# Nanobody variants against a Spirochaetota Smr domain

## The starting design

The starting design is a nanobody (VHH) that sits against strand, loop and helix residues of an Smr domain-containing protein from a Spirochaetota bacterium. All structures and effects are computed, with each outcome judged from a predicted interface and nothing measured in a laboratory.

Target, possibly one domain of the protein: MIKGNTDNSDEYIIIELSDTIDLHCFHPKDIKGILDEFLDNALTKRYKKVEIIHGKGKSVNKSIVHNYLKQDPRIINFFDKPGNWGTTVVILKNGE

Starting nanobody: QVQLQESGGGLVQPGGSLRLSCAASGSDFSLYNVGWYRQVPGKERELVATITSRGFTVFADSARGRFTISRGNAKNTVYLQMNNLKPEDTAVYYCWSVRTGYNEPATWGQGTQVTVSS

Modelled complex:
Amino acid sequence: MIKGNTDNSDEYIIIELSDTIDLHCFHPKDIKGILDEFLDNALTKRYKKVEIIHGKGKSVNKSIVHNYLKQDPRIINFFDKPGNWGTTVVILKNGE
Amino acid sequence: QVQLQESGGGLVQPGGSLRLSCAASGSDFSLYNVGWYRQVPGKERELVATITSRGFTVFADSARGRFTISRGNAKNTVYLQMNNLKPEDTAVYYCWSVRTGYNEPATWGQGTQVTVSS
């Protein structure tokens, strides 16, 4: 990696970065606002994918997350993470 | 397994500042989502602020603009800077953490009292 006139740019390696937020400890009434901010930040940072931990099964938090994602124009798709960890994978509409 | 040690609570006058610290041992804290809840006796715990392993931050409306949360990964510590404190901020403040990518219960600290009073 070269540190000439592009030092910080060359060290800013663009890989498929992601983030994970755990919502299972948050009050259900706060989840929509947190999701909105989280997804906005992820789009600003050019993430293509994020993960949301909400708990397994038919938890109240999972329902709120999925209902929110169904209507959010910022995402392409979402699905349960393989392995059934109570986590939803979200594919972001990045670089439109 | 991570263990949490809180510090920085105390008595402060309205308008004052406090900095809470949550130091972790036993694991690399940079892999954890970390945050602060507070509880007034007789009420539910409420979110104050959280920071993900990648630096995304969330603040309660009551804290937005007055509080900041930051991560000192080299010191394995998360900080809550509380400015312009009000009597309504009086509560026990709890640090909590949860490992990124795992569906495990959060780890909680024992709490530190913050009292805002003349």

Numbering is sequential along each chain and follows no antibody scheme. Binder residues Y37, L47, T50 and W96 surround F26 in a target loop. In CDR2, F56 rests on target I21, E37, F38 and N41, while T52 and R54 meet the strand around target D19. CDR3 residues V98 and T100 lie against target D22 and T20, and framework R64 forms a salt bridge with target E37.

## CDR2 and CDR3 across the target's strand, loop and helix

Changing binder R to N at position 54 and V to F at position 98 is expected to enhance affinity greatly, and this variant becomes the reference, the design on which further edits are made. N54 trades the arginine's hydrogen bonds with target S18 and K45 for one with D19. F98 keeps the valine's contact with target D22 and extends over H24, C25 and F26, plausibly because a ring covers more of the loop. The pose also shifts, and neither edit can be credited alone.

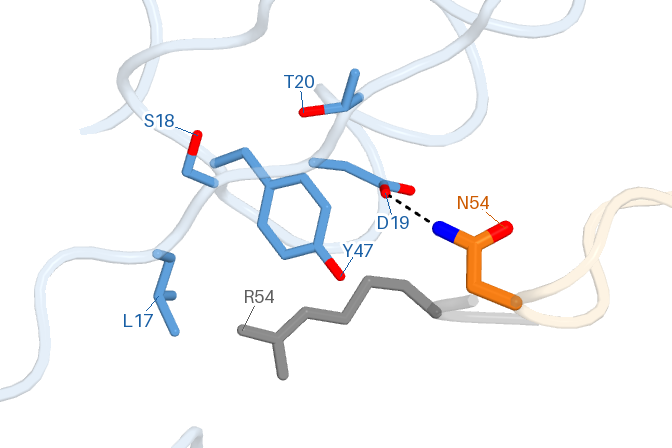
R to N at position 54, with the old side chain gray, the new one orange, and target residues including S18, D19 and T20 blue. Here and below, any dashes link polar atoms that lie close in one sampled model; the text follows the consensus of the predictions, so the two can differ.

A variant with F to M at position 56, G to A at position 101 and A to G at position 106 is predicted to bind far more weakly. It has no reliable pose. In the reference, F56 spans the target's strand and helix, the G101 backbone hydrogen-bonds to target D22, and A106 rests on target C25, so any of these edits could be responsible.

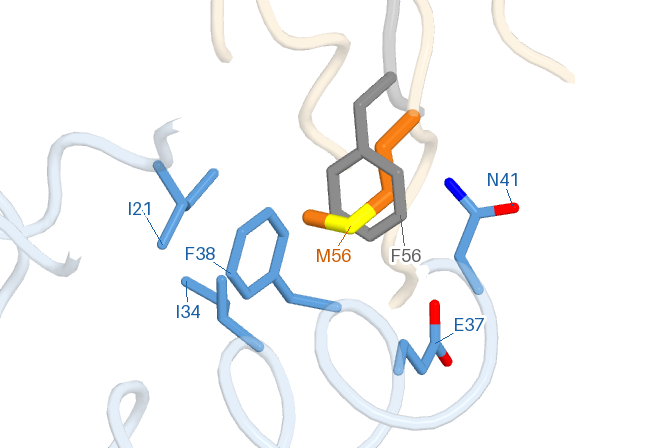
F to M at position 56, with target I21, I34, E37, F38 and N41.

Combining T to S at position 57, R to G at position 99 and G to Y at position 101 is expected to reduce affinity sharply. The binder cannot be placed with confidence. Binder T57 and R99 only graze the target in the reference, but adding one glycine and removing another may change the shape of CDR3.

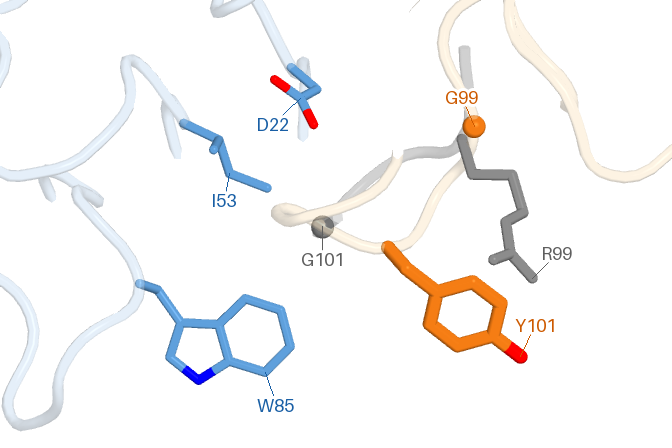
G to Y at position 101 and R to G at position 99, laid onto the reference pose with target D22, I53 and W85.

With F to Y at position 56 and T to A at position 57, predicted binding is much weaker. Y56 hydrogen-bonds to target N41 and retains F38, but leaves I21 and E37, while A57 loses a faint contact with target E37. The pose shifts, and binder N54 loses its bond to target D19. The added hydroxyl may draw the ring out of its seat, though the edits are not separated.

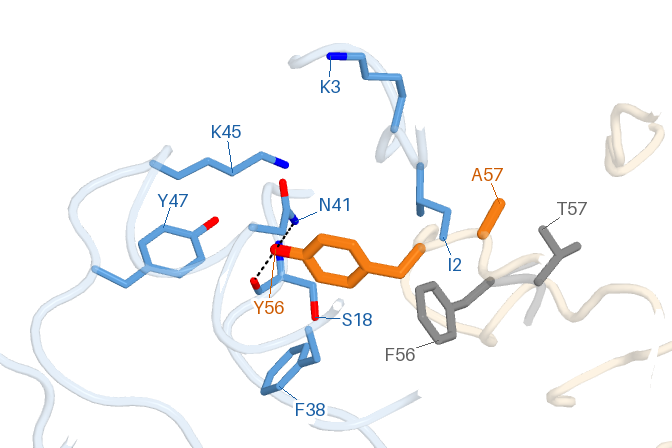
F to Y at position 56 and T to A at position 57, with target residues including F38, N41 and K45.

The edit N to D at position 103 leaves expected affinity about the same and is not kept. The side chain exchanges a glancing contact with target H24 for one with K56, apparently too peripheral for the new charge to matter.

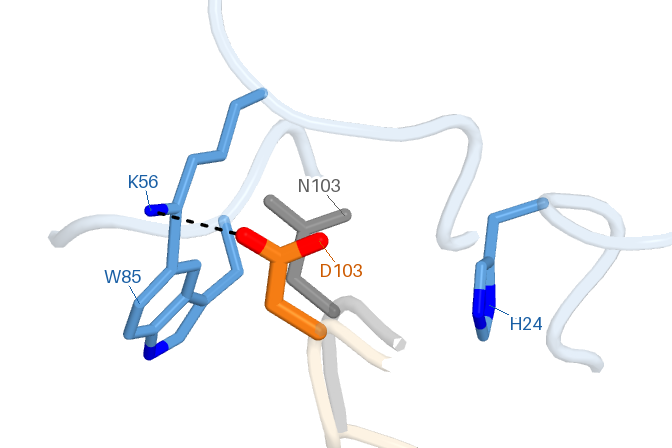
N to D at position 103, with target H24, K56 and W85.

Pairing W to V at position 96 with Y to L at position 102 is expected to reduce affinity greatly. Binder W96 lies against target C25 and F26, whereas the smaller valine makes no lasting contact. At position 102, a backbone hydrogen bond to target H24 fades to a light touch. Both changes probably loosen the hold on the target loop.

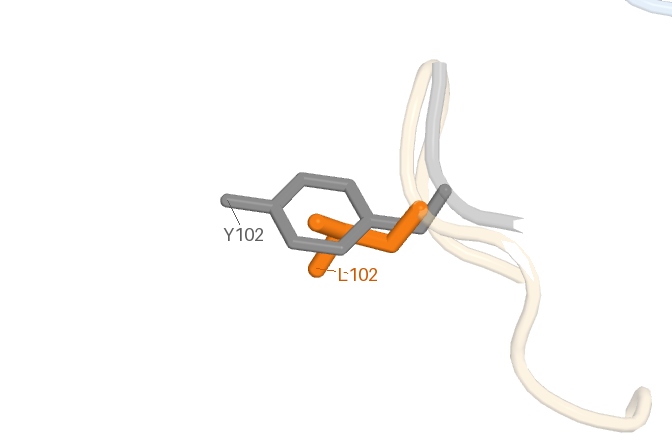
Y to L at position 102, with no target residue near enough to draw.

The variant carrying N to K at position 54, F to N at position 56 and N to T at position 103 is predicted to bind much more weakly. No dependable pose emerges. Possible causes include losing the aromatic surface of binder F56 and the bond from N54 to target D19.

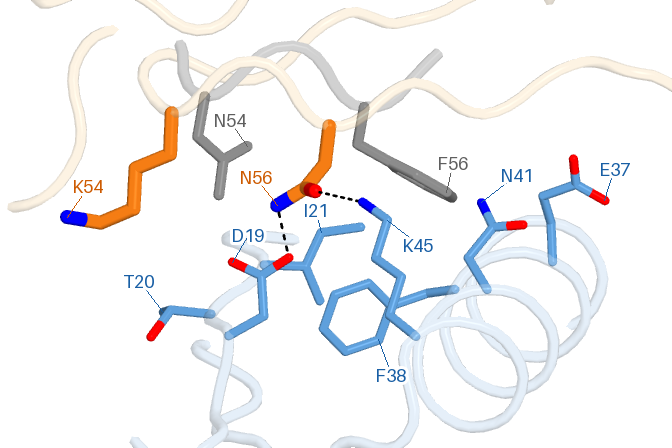
F to N at position 56 and N to K at position 54, with target residues including D19, I21, F38 and N41.

## The helix face and the surroundings of target D22

On its own, V to S at position 58 is expected to enhance affinity, and it joins the reference. The valine lies against target I34, whereas the serine meets E37. The binder's F59 backbone gains a hydrogen bond to target E37, and N54 gains one to the target T20 backbone, although binder Y37 and G101 lose theirs. A small polar residue may let CDR2 settle closer to the helix glutamate.

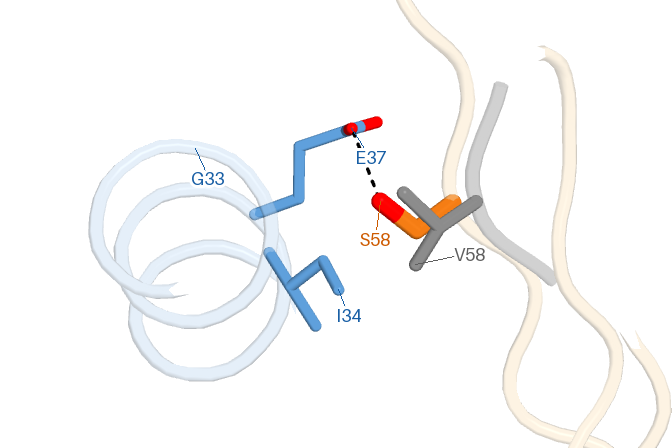
V to S at position 58, with target G33, I34 and E37.

With N to D at position 33, the nanobody is predicted to bind more weakly. Either residue only brushes target D22, but binder T100 loses its hydrogen bond to that aspartate, while CDR3 gains contacts elsewhere. Repulsion between neighbouring carboxylates is a plausible explanation.

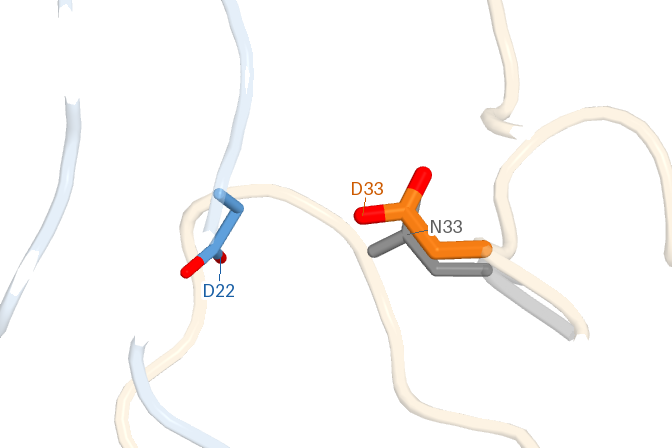
N to D at position 33, with target D22.

Expected affinity is essentially unchanged by Y to R at position 102, so the reference stands. In this reference the tyrosine has no steady partner, and the arginine only skims target H24, suggesting that neither side chain contributes much.

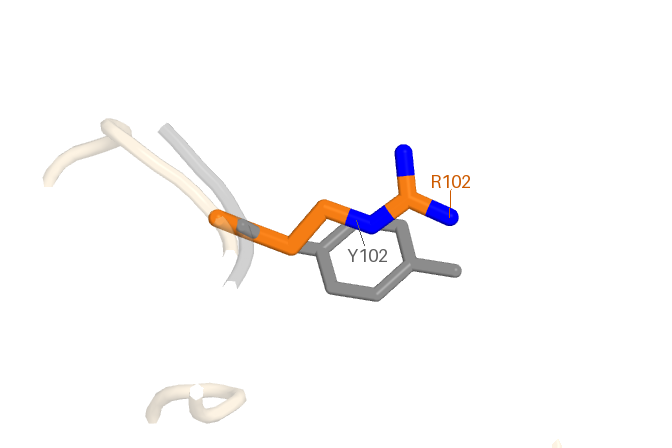
Y to R at position 102, with no target residue within drawing range.

The edit T to S at position 100 makes little difference to predicted binding and is not carried forward. Both residues lie against target D22 and hydrogen-bond to it, so the threonine's methyl group appears dispensable.

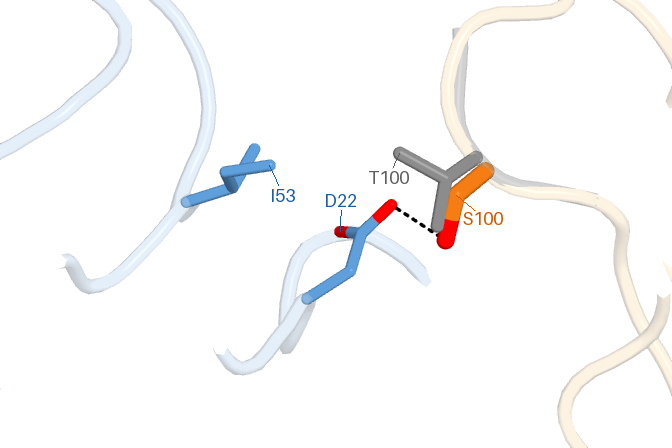
T to S at position 100, with target D22 and I53.

## Binder rings facing the helix and loop

Changing F to T at position 56 is expected to reduce affinity greatly. This edit alone leaves the binder without a credible pose. Threonine is presumably too short and polar to replace a ring that bridges target I21 in the strand and E37, F38 and N41 in the helix.

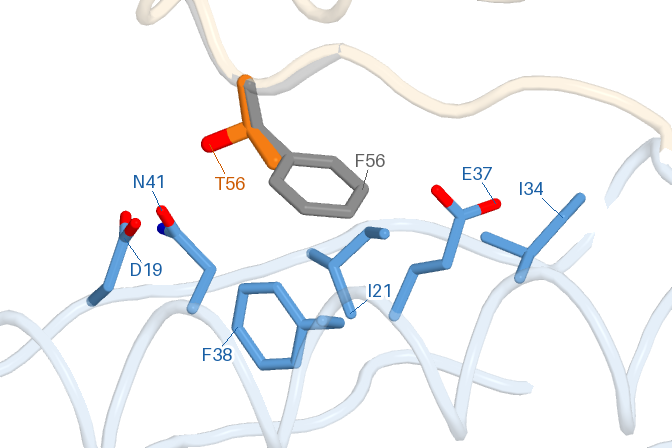
F to T at position 56, laid onto the reference pose with target residues including I21, E37, F38 and N41.

Together, S to N at position 58 and F to S at position 98 give far weaker predicted binding. The pose is uncertain. A serine is unlikely to cover target D22, H24, C25 and F26 as F98 does, but the larger residue beside target E37 may also contribute.

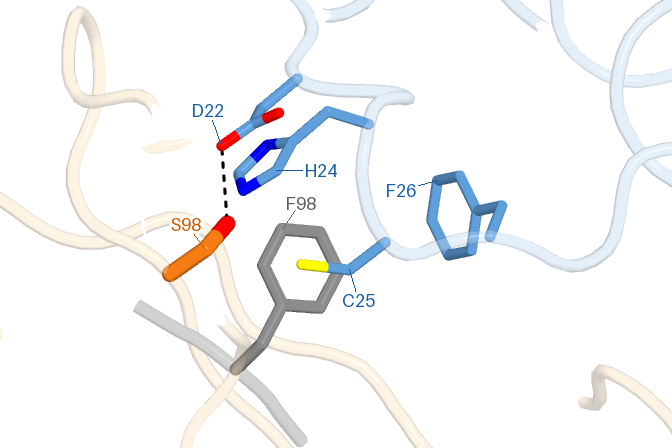
F to S at position 98, with target D22, H24, C25 and F26.

A variant with N to E at position 54, S to T at position 58 and F to D at position 98 is predicted to bind much more weakly. It cannot be positioned reliably. Besides removing a ring, the edits would place carboxylates near target D19 and D22, where repulsion is likely, but their separate effects are unknown.

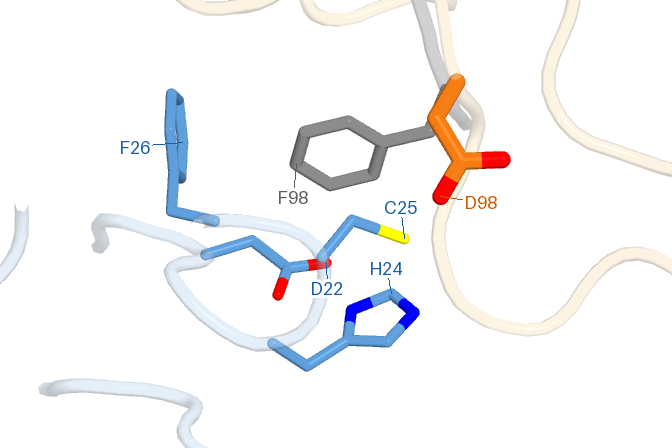
F to D at position 98, laid onto the reference pose with target D22, H24, C25 and F26.

Introducing F to W at position 98 with A to L at position 106 is expected to reduce affinity sharply. W98 keeps target C25 and F26 but loses D22 and H24, while L106 presses on C25 more fully than the alanine does. The two larger side chains may crowd each other at the loop.

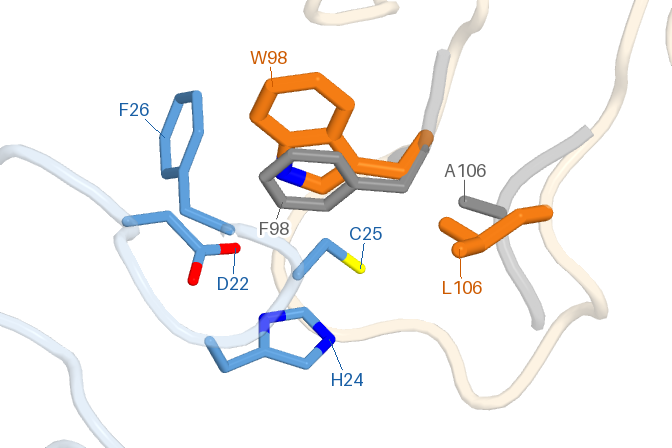
F to W at position 98 and A to L at position 106, with target D22, H24, C25 and F26.

## The surface around target I21 and the CDR3 rim

With T to F at position 52, Y to R at position 102 and N to D at position 103, the nanobody is predicted to bind more tightly, and all three edits enter the reference. Where T52 meets only target I21, F52 also reaches F26 and I34, a nonpolar patch suited to a phenyl ring. The R102 backbone hydrogen-bonds to target H24, and D103 has no stable partner. The two CDR3 edits are neutral when made singly, which suggests a role for F52, although no variant isolates it.

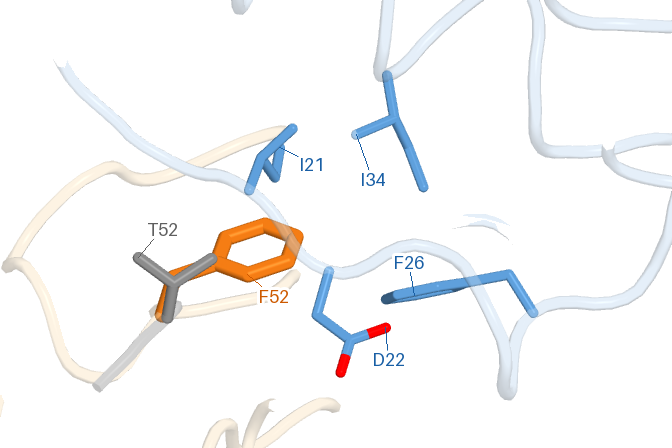
T to F at position 52, with target I21, D22, F26 and I34.

The single edit F to R at position 52 is expected to reduce affinity greatly. No trustworthy pose remains, probably because a charged group is poorly accommodated among target I21, F26 and I34.

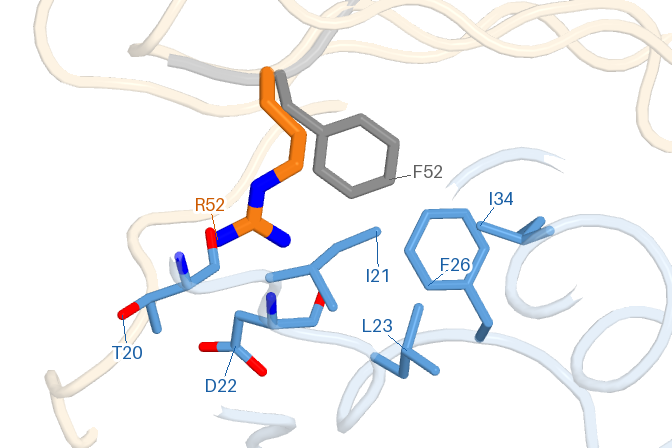
F to R at position 52, laid onto the reference pose with target residues including I21, F26 and I34.

For F to Y at position 52 with A to E at position 106, predicted binding is far weaker. Y52 keeps target I21 and F26 and hydrogen-bonds to the D22 backbone, but loses I34. Binder R102 also loses its bond to target H24, while E106, like the alanine, hardly meets target C25. Either the hydroxyl's repositioning of the ring or the added charge could be responsible.

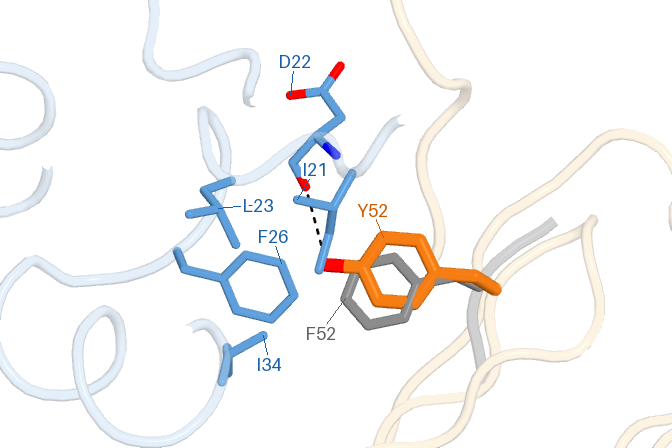
F to Y at position 52, with target I21, D22, L23, F26 and I34.

## The interface as a whole

The best design overall carries N54, F98, S58, F52, R102 and D103, and is predicted to bind far more tightly than the starting design, with a confidently modelled interface.

Final nanobody: QVQLQESGGGLVQPGGSLRLSCAASGSDFSLYNVGWYRQVPGKERELVATIFSNGFTSFADSARGRFTISRGNAKNTVYLQMNNLKPEDTAVYYCWSFRTGRDEPATWGQGTQVTVSS

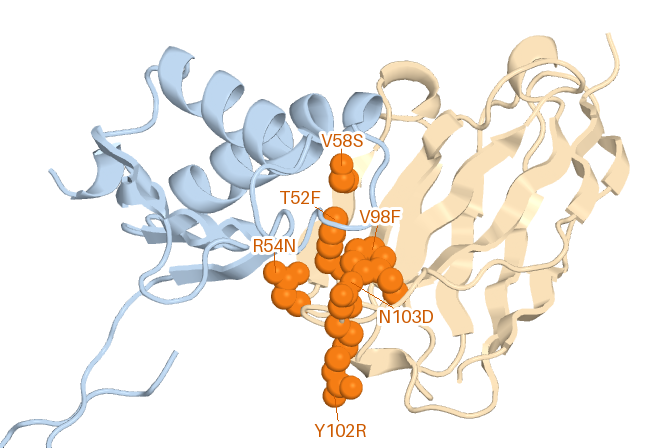
The final complex, with the target pale blue, the binder pale orange and side chains that differ from the start as orange spheres.

The predictions favor an aromatic core on the binder: F52 against target I21, F26 and I34, F56 between strand and helix, and W96 and F98 over the loop at target C25 and F26. Single edits support phenylalanine at positions 52 and 56, whereas the evidence for 96 and 98 comes from combined edits. Around this core, they favor small, neutral polar residues facing the target's acids, with binder N54 at D19, S58 at E37, and threonine or serine at position 100 beside D22. Binder positions 102 and 103 tolerate the charged residues tried.

The predictions disfavor replacing the core rings with small or charged residues, and placing an acid near target D22, as at binder position 33. Variants with tyrosine at 52 or 56, or tryptophan at 98, also fare poorly, though each carries a second edit. The fit of each ring therefore appears to matter more than extra bulk or an added hydrogen bond.